The most distinctive residue of this site is an arginine on the edge of the target, which several loops of the antibody approach at once. The target is a polymerase beta nucleotidyltransferase domain-containing protein from Methanosarcinales, and the binder is an antibody Fv with a heavy and a light chain. No binding measurement stands behind anything here: structures and effects alike are predicted.

Target sequence: MDETPTTLDEIAGKIVNTIHPEKIIIFGSPAYSEPTEKSDIGILVIMETAKREIERIVVVNKLIREHRKKIDFNILVKTPAEVKHRLEICDPVISETISIGKVLARRKITHKTTKPLIT
Starting design, heavy then light chain: VH: EVQLVESGGGLVQPGGSLRLSCAASGFIFLNDDMHWVRQAPGKGLEWVASIDPYLGFTSYADSVKGRFTISADTSKNTAYLQMNSLRAEDTAVYYCARQVQYGPLFGALAYWGQGTLVTVSS VL: DIQMTQSPSSLSASVGDRVTITCRASQSLFITVAWYQQKPGKAPKLLIYSSTKLHSGVPSRFSGSRSGTDFTLTISSLQPEDFATYYCQQSNAPTVTFGQGTKVEIK

Predicted starting complex, target first:
Amino acid sequence: MDETPTTLDEIAGKIVNTIHPEKIIIFGSPAYSEPTEKSDIGILVIMETAKREIERIVVVNKLIREHRKKIDFNILVKTPAEVKHRLEICDPVISETISIGKVLARRKITHKTTKPLIT
Amino acid sequence: EVQLVESGGGLVQPGGSLRLSCAASGFIFLNDDMHWVRQAPGKGLEWVASIDPYLGFTSYADSVKGRFTISADTSKNTAYLQMNSLRAEDTAVYYCARQVQYGPLFGALAYWGQGTLVTVSS
Amino acid sequence: DIQMTQSPSSLSASVGDRVTITCRASQSLFITVAWYQQKPGKAPKLLIYSSTKLHSGVPSRFSGSRSGTDFTLTISSLQPEDFATYYCQQSNAPTVTFGQGTKVEIK
């Protein structure tokens, strides 16, 4: 996979500007060490939402439709609470994503607060 | 001025427990990840654990999973490392470090504390 | 986990020598590397971030480069204050992995 930083920046920008996530992480699958003709690149979007997971994924797929013509991204959209739960039960996909995934965007806190998002 | 000050190190017997603290100042604590990195005498750097204090996500090295717990009190700008079931191989200087999450330094451990020594000896 | 294999483990050099230290990452996708200098009894000091970029206040004789999964720290003309141990670190948040270190000693 030979993606430029501009392509990833464009993907992150489209997602941030429309749905305002807490964090976006790009991650690989076990196939990263044994590349094939099919791409196995994932995007985890972490955001607060009341929507069902399939509805969240549809929104993101629409936002990055032009980029998906080149790469078949696996999209996950989880709430912060859902991610925390998956980490607590040692979900291997979420645990690996949080551990070695590349953060493409993170919400910047610009005013004084000490309150975390999840208490 | 960014400051990170570790405390809580000391001598402890195998099987014992110890809690380290990392008091942080000079930056918005919620914006960056906090890490514990240790160095055994005469050895290299070994990453131990990290926390995103805003979202509460944690990660651990395999060598400490199930024994160590990283946490943060965001009202005190302080990260903690609770170390249980200590072993002789946990003997090290423990550093806290701030991983920058914004701007050009993204991903780097640009700020380190002075370290606190933990000795696990029978 | 991303493995970082650093070489050499030690080297001897004279003032004025060109020194090259290499780290190889176990994965090529989305990896960037930071380089650190550590002197005895001190915390590590950041030299290079994003594989190639010089941190503020670091002398221009230090440089970083990348070729695929190989990352290199170069000191173009070694100075007396450069005798130290150097570490690479994969800089993907939130997991951090260090190379084993390279001790640069005076010949």

Residues are numbered sequentially along each chain, not by an antibody scheme. The arginine is target Arg106. In the starting design, heavy Asp33 and Asp52 form salt bridges with it, while oily target residues such as Ile46, Val83 and Ile98 line the surface nearby. The starting design is the first running best.

## Mutant 1: CDR-H2, CDR-L1, CDR-L3

Problem: Suppose someone swaps in heavy proline 53 to aspartate, light leucine 29 to lysine and light proline 94 to glutamate. Would that be an upgrade for binding? Heavy Pro53 only grazes target Pro116, light Leu29 packs against Ile41, and light Pro94 sits against Ile98 and Ser99.

Solution: No, a large downgrade is predicted. The model finds no reliable placement for this mutant, so there are no new contacts to read. A likely reason is that three charged side chains replace nonpolar ones, two of them beside isoleucines. The starting design stays the running best.

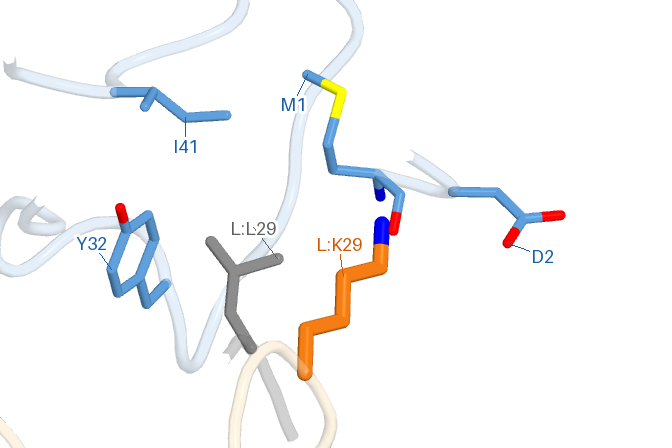
Light leucine 29 to lysine, laid onto the earlier design's pose, near target Met1, Asp2, Tyr32 and Ile41 (old side chain gray, new one orange, target residues blue). Only one of the repeated predictions is pictured each time, with dashes for its possible hydrogen bonds; the text goes by what most predictions agree on, which may be fewer bonds.

## Mutant 2: CDR-H2, CDR-L1

Problem: Assuming the mutant with heavy serine 59 to aspartate and light phenylalanine 30 to aspartate were built, would it beat the running best at binding the target? Heavy Ser59 lightly brushes target Ile98. Light Phe30 packs on Leu8, Ile26, Ile41 and Lys102.

Solution: Probably not; it is expected to fall far short. The predicted complex loses its definition, leaving no trustworthy contacts. Both substitutions put a negative charge near oily target residues, which may be the trouble, but the pair cannot say which one matters more. The running best is unchanged.

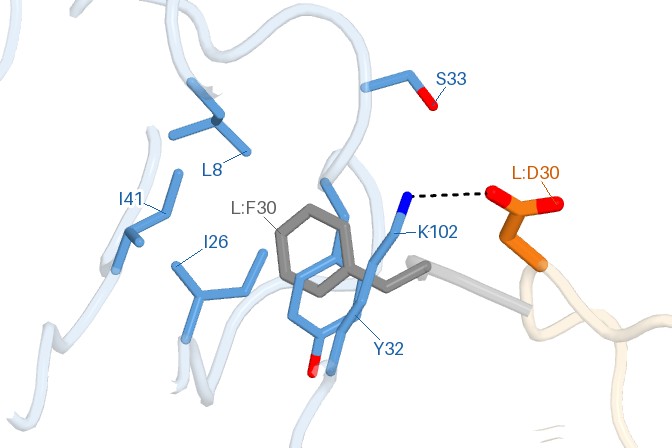
Light phenylalanine 30 to aspartate, with target Leu8, Ile26, Tyr32, Ser33, Ile41 and Lys102.

## Mutant 3: three CDR-H2 positions

Problem: I am working through a panel of designs and would really appreciate your view: do heavy tyrosine 54 to methionine, leucine 55 to tyrosine and phenylalanine 57 to leucine make the binder stick better to the target? Tyr54 hydrogen-bonds to target Arg107 and packs on Ile109, Pro116 and Leu117, and its backbone pairs with that of Leu117. Leu55 packs on Glu22, Lys23, Pro80 and Leu117. Phe57 fills a patch of Ile46, Val83, Lys84, Leu87 and Ile98.

Solution: No, it is predicted to make binding much worse. No dependable pose emerges. Three neighboring contact residues change size and shape together, so a poorer fit is a fair inference, though no single substitution can be blamed. The starting design remains the one to beat.

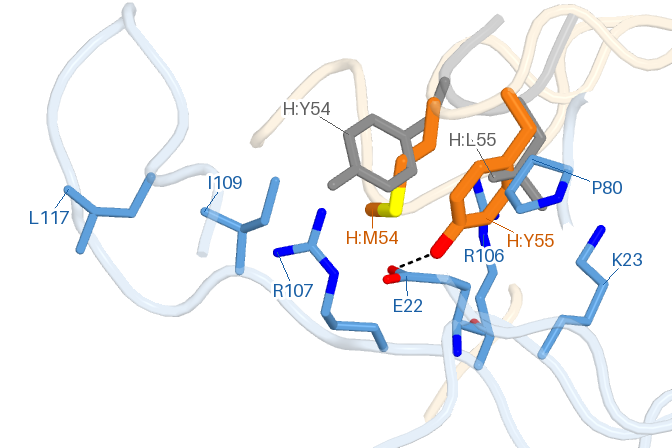
Heavy tyrosine 54 to methionine and leucine 55 to tyrosine, with target Glu22, Lys23, Pro80, Arg106, Arg107, Ile109 and Leu117.

## Mutant 4: CDR-H1, CDR-H2

Problem: Can you tell me whether heavy asparagine 31 to tryptophan with heavy aspartate 52 to glutamine improves or worsens binding to the target? Asn31 hydrogen-bonds to Arg106 through its own backbone, while its side chain bonds to the backbone of Ile109 and packs there. Asp52 forms salt bridges with Lys23 and Arg106.

Solution: It worsens it, by a wide margin in the prediction. The binder no longer settles confidently on the site. Glutamine is uncharged and cannot replace the salt bridges, and tryptophan is far bulkier than asparagine; either could contribute. The running best stands.

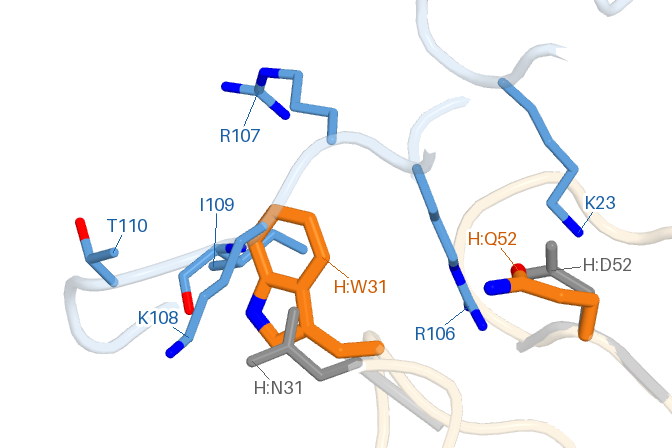
Heavy asparagine 31 to tryptophan and aspartate 52 to glutamine, laid onto the earlier design's pose, with target Lys23, Arg106, Arg107, Lys108, Ile109 and Thr110.

## Mutant 5: CDR-H2, CDR-L3

Problem: Suppose someone swaps in heavy aspartate 52 to tryptophan, heavy tyrosine 54 to phenylalanine and light threonine 95 to leucine. Would that be an upgrade for binding? Asp52 and Tyr54 hold the contacts already described. Light Thr95 packs on target Ser99 and hydrogen-bonds to its backbone through both its own backbone and its side chain.

Solution: No, a steep downgrade is predicted, again without a pose to rely on. All three substitutions remove polar or charged groups that serve the interface, which probably hurts, but their shares cannot be separated. Nothing is carried forward.

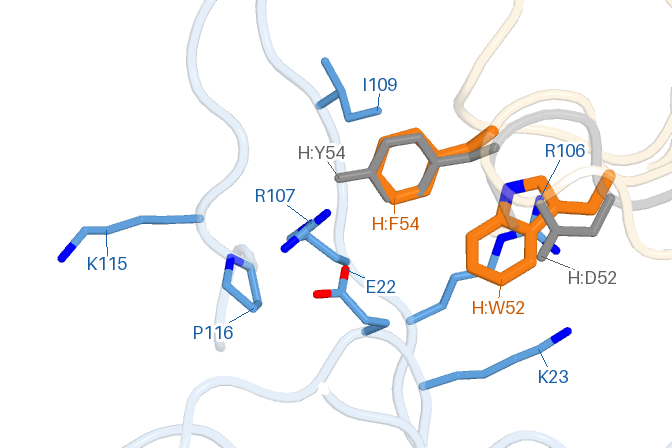
Heavy tyrosine 54 to phenylalanine and aspartate 52 to tryptophan, with target Glu22, Lys23, Arg106, Arg107, Ile109, Lys115 and Pro116.

## Mutant 6: CDR-H2, CDR-H3

Problem: Assuming the mutant with heavy tyrosine 54 to phenylalanine, phenylalanine 57 to serine and tyrosine 102 to valine were built, would it beat the running best at binding the target? Tyr54 and Phe57 are in their original roles. Tyr102 packs on target Arg106, Arg107 and Lys108, and its side chain hydrogen-bonds to the backbone of Arg107.

Solution: Probably not; it is expected to fall far short. The model cannot place it with confidence. Serine is too small and polar to fill the oily patch under Phe57, a plausible part of the loss, though the other two substitutions may share it. The starting design is kept.

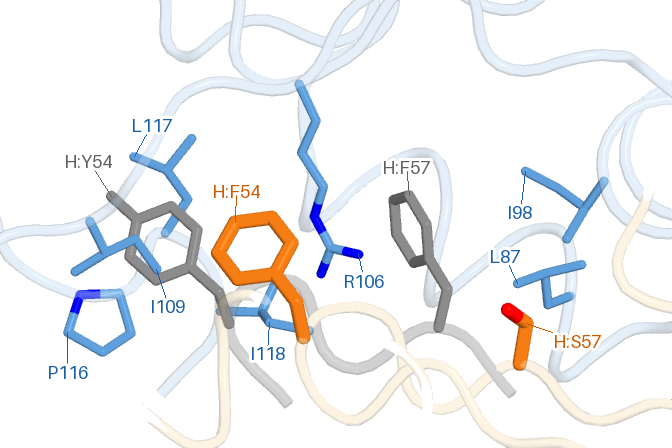
Heavy tyrosine 54 to phenylalanine and phenylalanine 57 to serine, with target Leu87, Ile98, Arg106, Ile109, Pro116, Leu117 and Ile118.

## Mutant 7: CDR-L1, CDR-L3

Problem: I am working through a panel of designs and would really appreciate your view: do light phenylalanine 30 to aspartate and light threonine 95 to serine make the binder stick better to the target? Phe30 packs on Leu8, Ile26, Ile41 and Lys102; Thr95 is bound to Ser99 as before.

Solution: No, binding is predicted to stay roughly where it was. Asp30 forms a salt bridge with target Lys102, and Ser95 keeps its backbone pairing and packing with Ser99 but loses the side-chain hydrogen bond. The new charge pair may offset the lost oily packing. Since aspartate 30 also appears in mutant 2, heavy serine 59 to aspartate becomes a suspect there, though not a proven one. A tie changes nothing, so the starting design stays.

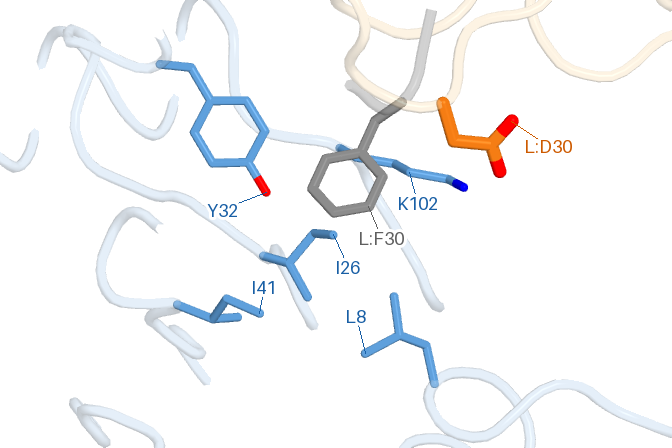
Light phenylalanine 30 to aspartate, with target Leu8, Ile26, Tyr32, Ile41 and Lys102.

## Mutant 8: CDR-H3, CDR-L1

Problem: Can you tell me whether heavy tyrosine 102 to arginine with light leucine 29 to asparagine improves or worsens binding to the target? Tyr102 lies over Arg106, Arg107 and Lys108 and bonds to the backbone of Arg107. Light Leu29 packs on Ile41.

Solution: Neither; it looks neutral in the prediction. Arg102 hydrogen-bonds to the backbone of Arg106 and packs on Lys108, while Asn29 makes only faint contact with Gly28, Ala31, Tyr32 and Ile100. Arginine's new hydrogen bond may make up for the lost one. The running best is still the starting design.

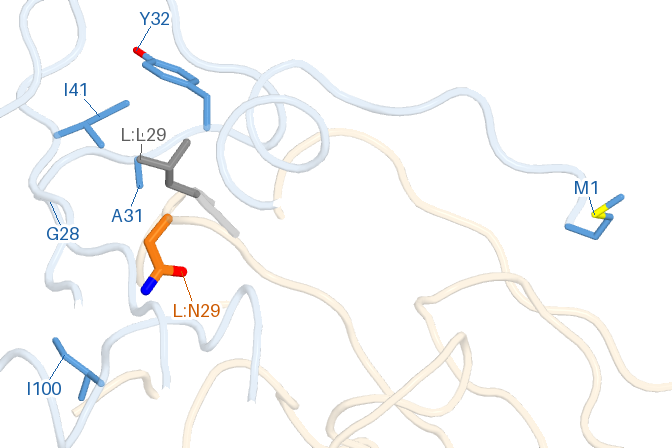
Light leucine 29 to asparagine, with target Met1, Gly28, Ala31, Tyr32, Ile41 and Ile100.

## Mutant 9: CDR-H1, CDR-L3

Problem: Suppose someone swaps in heavy aspartate 33 to proline and light alanine 93 to asparagine. Would that be an upgrade for binding? Asp33 forms a salt bridge with target Arg106. Light Ala93 makes slight contact with Ile98, Ser99 and Gly101.

Solution: Yes, an upgrade is predicted. Pro33 has no lasting target contact, but the Asn93 side chain hydrogen-bonds to the backbone of Ile100 and Gly101 and packs on Ile100. Asparagine can form hydrogen bonds that alanine's side chain cannot, a likely source of the gain, although the two substitutions are not tested apart. This mutant becomes the running best.

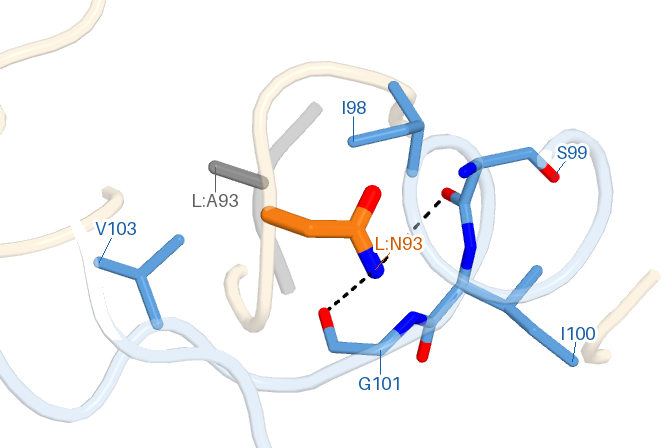
Light alanine 93 to asparagine, with target Ile98, Ser99, Ile100, Gly101 and Val103.

## Mutant 10: CDR-H2, CDR-L3

Problem: Assuming the mutant with heavy proline 53 to tryptophan and light asparagine 93 to valine were built, would it beat the running best at binding the target? Pro53 just reaches Pro116, and Asn93 holds the hydrogen bonds to the backbone of Ile100 and Gly101.

Solution: Probably not; it is expected to fall far short, and the predicted pose is not reliable. Valine's side chain cannot hydrogen-bond, which may matter here, but the bulky tryptophan could be equally at fault. Mutant 9 remains the running best.

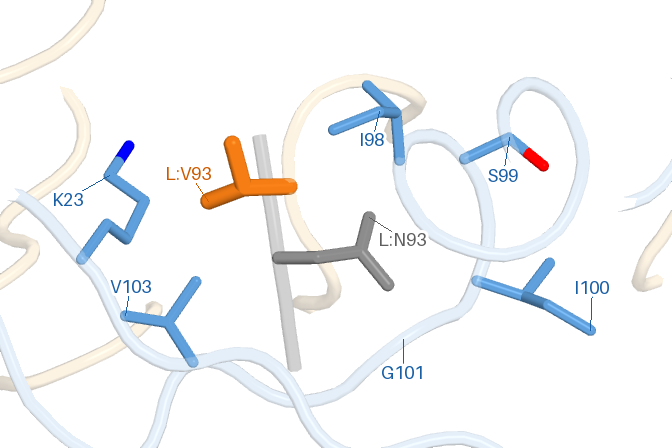
Light asparagine 93 to valine, with target Lys23, Ile98, Ser99, Ile100, Gly101 and Val103.

## Mutant 11: CDR-H3, CDR-L1

Problem: I am working through a panel of designs and would really appreciate your view: do heavy proline 104 to valine, heavy glycine 107 to glutamate and light leucine 29 to methionine make the binder stick better to the target? Neither Pro104 nor Gly107 has a stable target contact; Leu29 now packs on target Pro30.

Solution: Yes, it is predicted to improve binding. Glu107 forms a salt bridge with Arg106, Met29 packs on both Pro30 and Ile41, and Val104 lightly meets Asp9, Ala12 and Leu104. The binder also shifts, and Asp52 gives up its salt bridge with Arg106. Glutamate's charge suits arginine, a reasonable explanation, but the three substitutions share the credit. This mutant is the new running best.

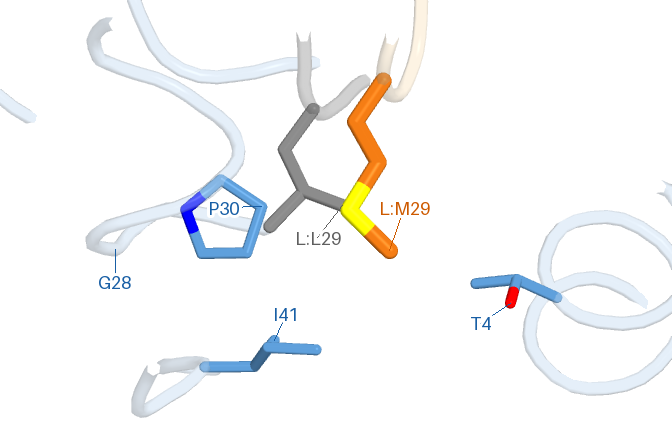
Light leucine 29 to methionine, with target Thr4, Gly28, Pro30 and Ile41.

## Mutant 12: CDR-L1, CDR-L3

Problem: Can you tell me whether light phenylalanine 30 to tyrosine with light asparagine 92 to glutamate improves or worsens binding to the target? Phe30 packs on Thr4, Leu8, Ile26 and Lys102. Asn92 packs on Lys102 and pairs backbone to backbone with Val103.

Solution: It worsens it, and the predicted loss is large. The pose shifts: Tyr30 moves onto Ala31 and Tyr32, Glu92 has only weak contact with Ile100 and Lys102, and heavy Leu30 loses packing on Thr113, Thr114 and Lys115. Glutamate carries the right charge for Lys102 yet forms no salt bridge, so its old contacts go without a clear replacement. Mutant 11 stays the running best.

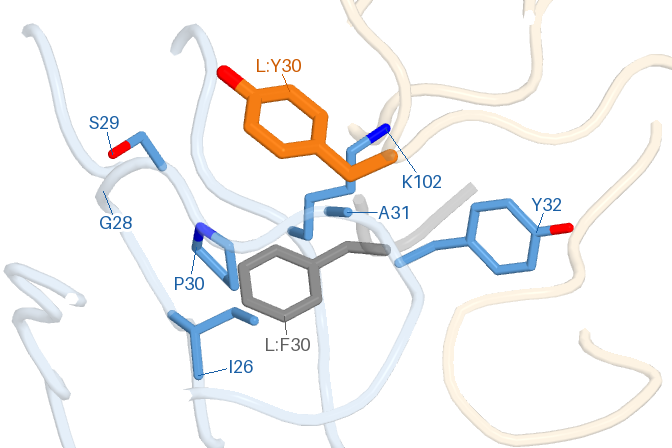
Light phenylalanine 30 to tyrosine, with target Ile26, Gly28, Ser29, Pro30, Ala31, Tyr32 and Lys102.

## Mutant 13: CDR-H1, CDR-H2

Problem: Suppose someone swaps in heavy leucine 30 to phenylalanine, tyrosine 54 to valine and phenylalanine 57 to glutamine. Would that be an upgrade for binding? Leu30 packs on Ile109, Thr113, Thr114, Lys115 and Pro116. Tyr54 covers Ile109, Pro116 and Leu117, and Phe57 covers Ile46, Val83, Leu87 and Ile98.

Solution: No, a large downgrade is predicted. In a shifted pose, Phe30 keeps only Ile109, Val54 packs on Lys23, and Gln57 hydrogen-bonds to the backbone of Ile98. Asp52 regains its salt bridge with Arg106, but that does not rescue the mutant. The likely cause is lost nonpolar packing, shared among the three. The running best is unchanged.

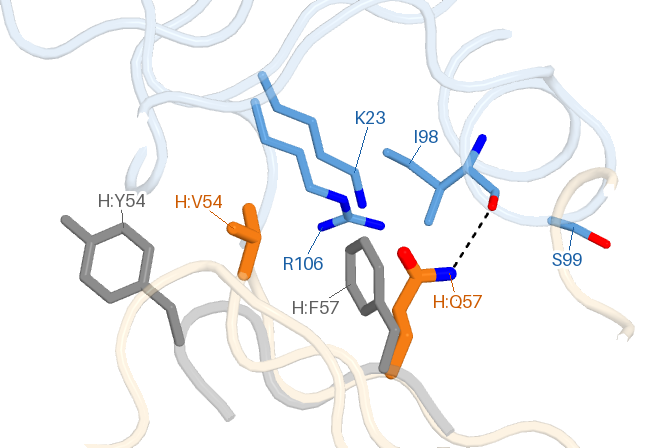
Heavy tyrosine 54 to valine and phenylalanine 57 to glutamine, the old binder laid onto the new pose, with target Lys23, Ile98, Ser99 and Arg106.

## Mutant 14: two CDR-L3 positions

Problem: Assuming the mutant with light asparagine 92 to aspartate and light proline 94 to methionine were built, would it beat the running best at binding the target? Asn92 packs on Lys102 and pairs with the backbone of Val103; Pro94 packs on Val103.

Solution: Most likely, yes, by prediction. Asp92 forms a salt bridge with Lys102 and packs on Ile100. Met94 packs on Ile98 and pairs backbone to backbone with Ser99. Nearby, light Asn93 gains a hydrogen bond to Lys23. Opposite charges at Asp92 and Lys102 probably help, though methionine may contribute as well. This mutant becomes the running best.

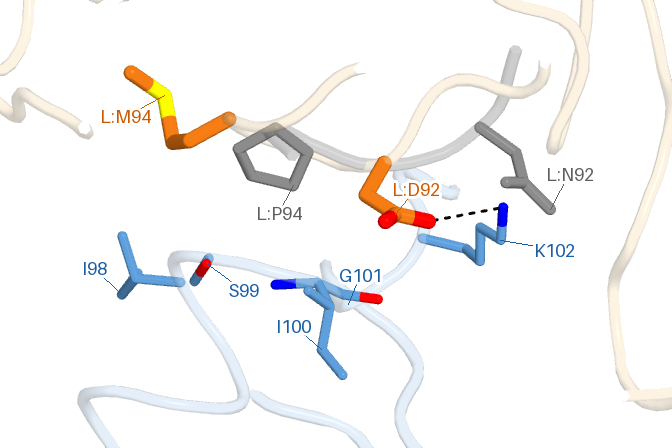
Light asparagine 92 to aspartate and proline 94 to methionine, the old binder laid onto the new pose, with target Ile98, Ser99, Ile100, Gly101 and Lys102.

## Mutant 15: CDR-H2, CDR-L3

Problem: I am working through a panel of designs and would really appreciate your view: do heavy tyrosine 54 to aspartate and light aspartate 92 to glutamine make the binder stick better to the target? Tyr54 packs on Ile109, Pro116 and Leu117 and pairs with the backbone of Leu117. Asp92 holds Lys102 in a salt bridge and packs on Ile100.

Solution: No, binding is predicted to stay roughly where it was. Asp54 forms a salt bridge with Arg107, while Gln92 keeps only the packing on Ile100. One charge pair is gained and another lost, which may be why the two designs come out level. Mutant 14 is kept.

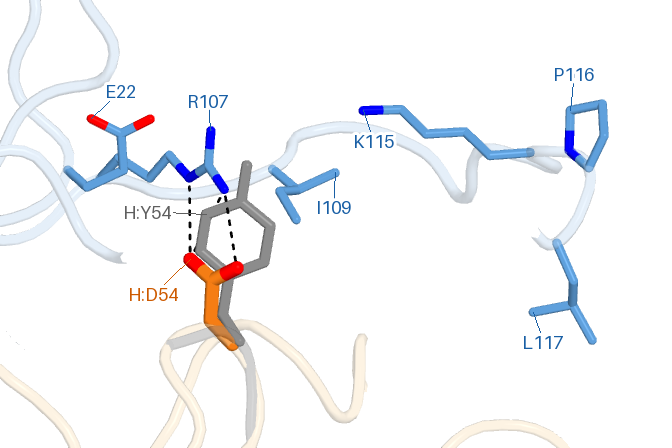
Heavy tyrosine 54 to aspartate, with target Glu22, Arg107, Ile109, Lys115, Pro116 and Leu117.

## What this target wants from a binder

The overall best is mutant 14, predicted to be far better than the starting design.

Final design, heavy then light chain: VH: EVQLVESGGGLVQPGGSLRLSCAASGFIFLNDPMHWVRQAPGKGLEWVASIDPYLGFTSYADSVKGRFTISADTSKNTAYLQMNSLRAEDTAVYYCARQVQYGVLFEALAYWGQGTLVTVSS VL: DIQMTQSPSSLSASVGDRVTITCRASQSMFITVAWYQQKPGKAPKLLIYSSTKLHSGVPSRFSGSRSGTDFTLTISSLQPEDFATYYCQQSDNMTVTFGQGTKVEIK

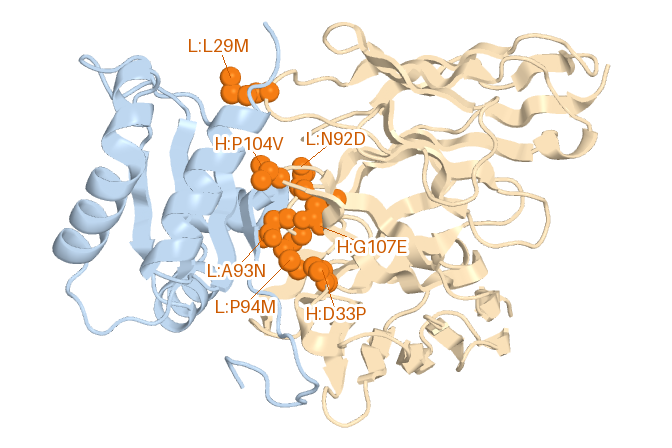
The whole final complex, target pale blue and binder pale orange, with the side chains that differ from the start shown as orange spheres.

The predictions favor acids facing the target's basic residues. In the final model, heavy Asp32 and Glu107 engage Arg106, heavy Asp52 engages Lys23, and light Asp92 engages Lys102. No single charge pair is proven essential: heavy Asp33 is given up in an improved mutant, and light Gln92 holds level beside heavy Asp54.

They also favor nonpolar side chains over the oily patches. Heavy Phe57 covers Ile46, Val83, Leu87 and Ile98, and leucine, serine and glutamine there all appear in much weaker mutants, always alongside a change at Tyr54. Tyr54 itself is best kept, since methionine, phenylalanine and valine fare badly in combination; aspartate is the one tolerated alternative. Heavy Leu30 and Leu55 are also safer left alone, on thinner evidence.

On the light chain, asparagine at 93 suits the exposed backbone of the strand end and loop, and methionine suits 29 and 94. Position 30 is less settled: phenylalanine is in the final design, aspartate draws level once and fails once, and tyrosine fails beside glutamate 92.

What to avoid, with the same caution about combined changes, is aspartate or tryptophan at heavy 53, aspartate at heavy 59, tryptophan at heavy 31, and lysine at light 29 or glutamate at light 94, where the target offers mostly nonpolar neighbors.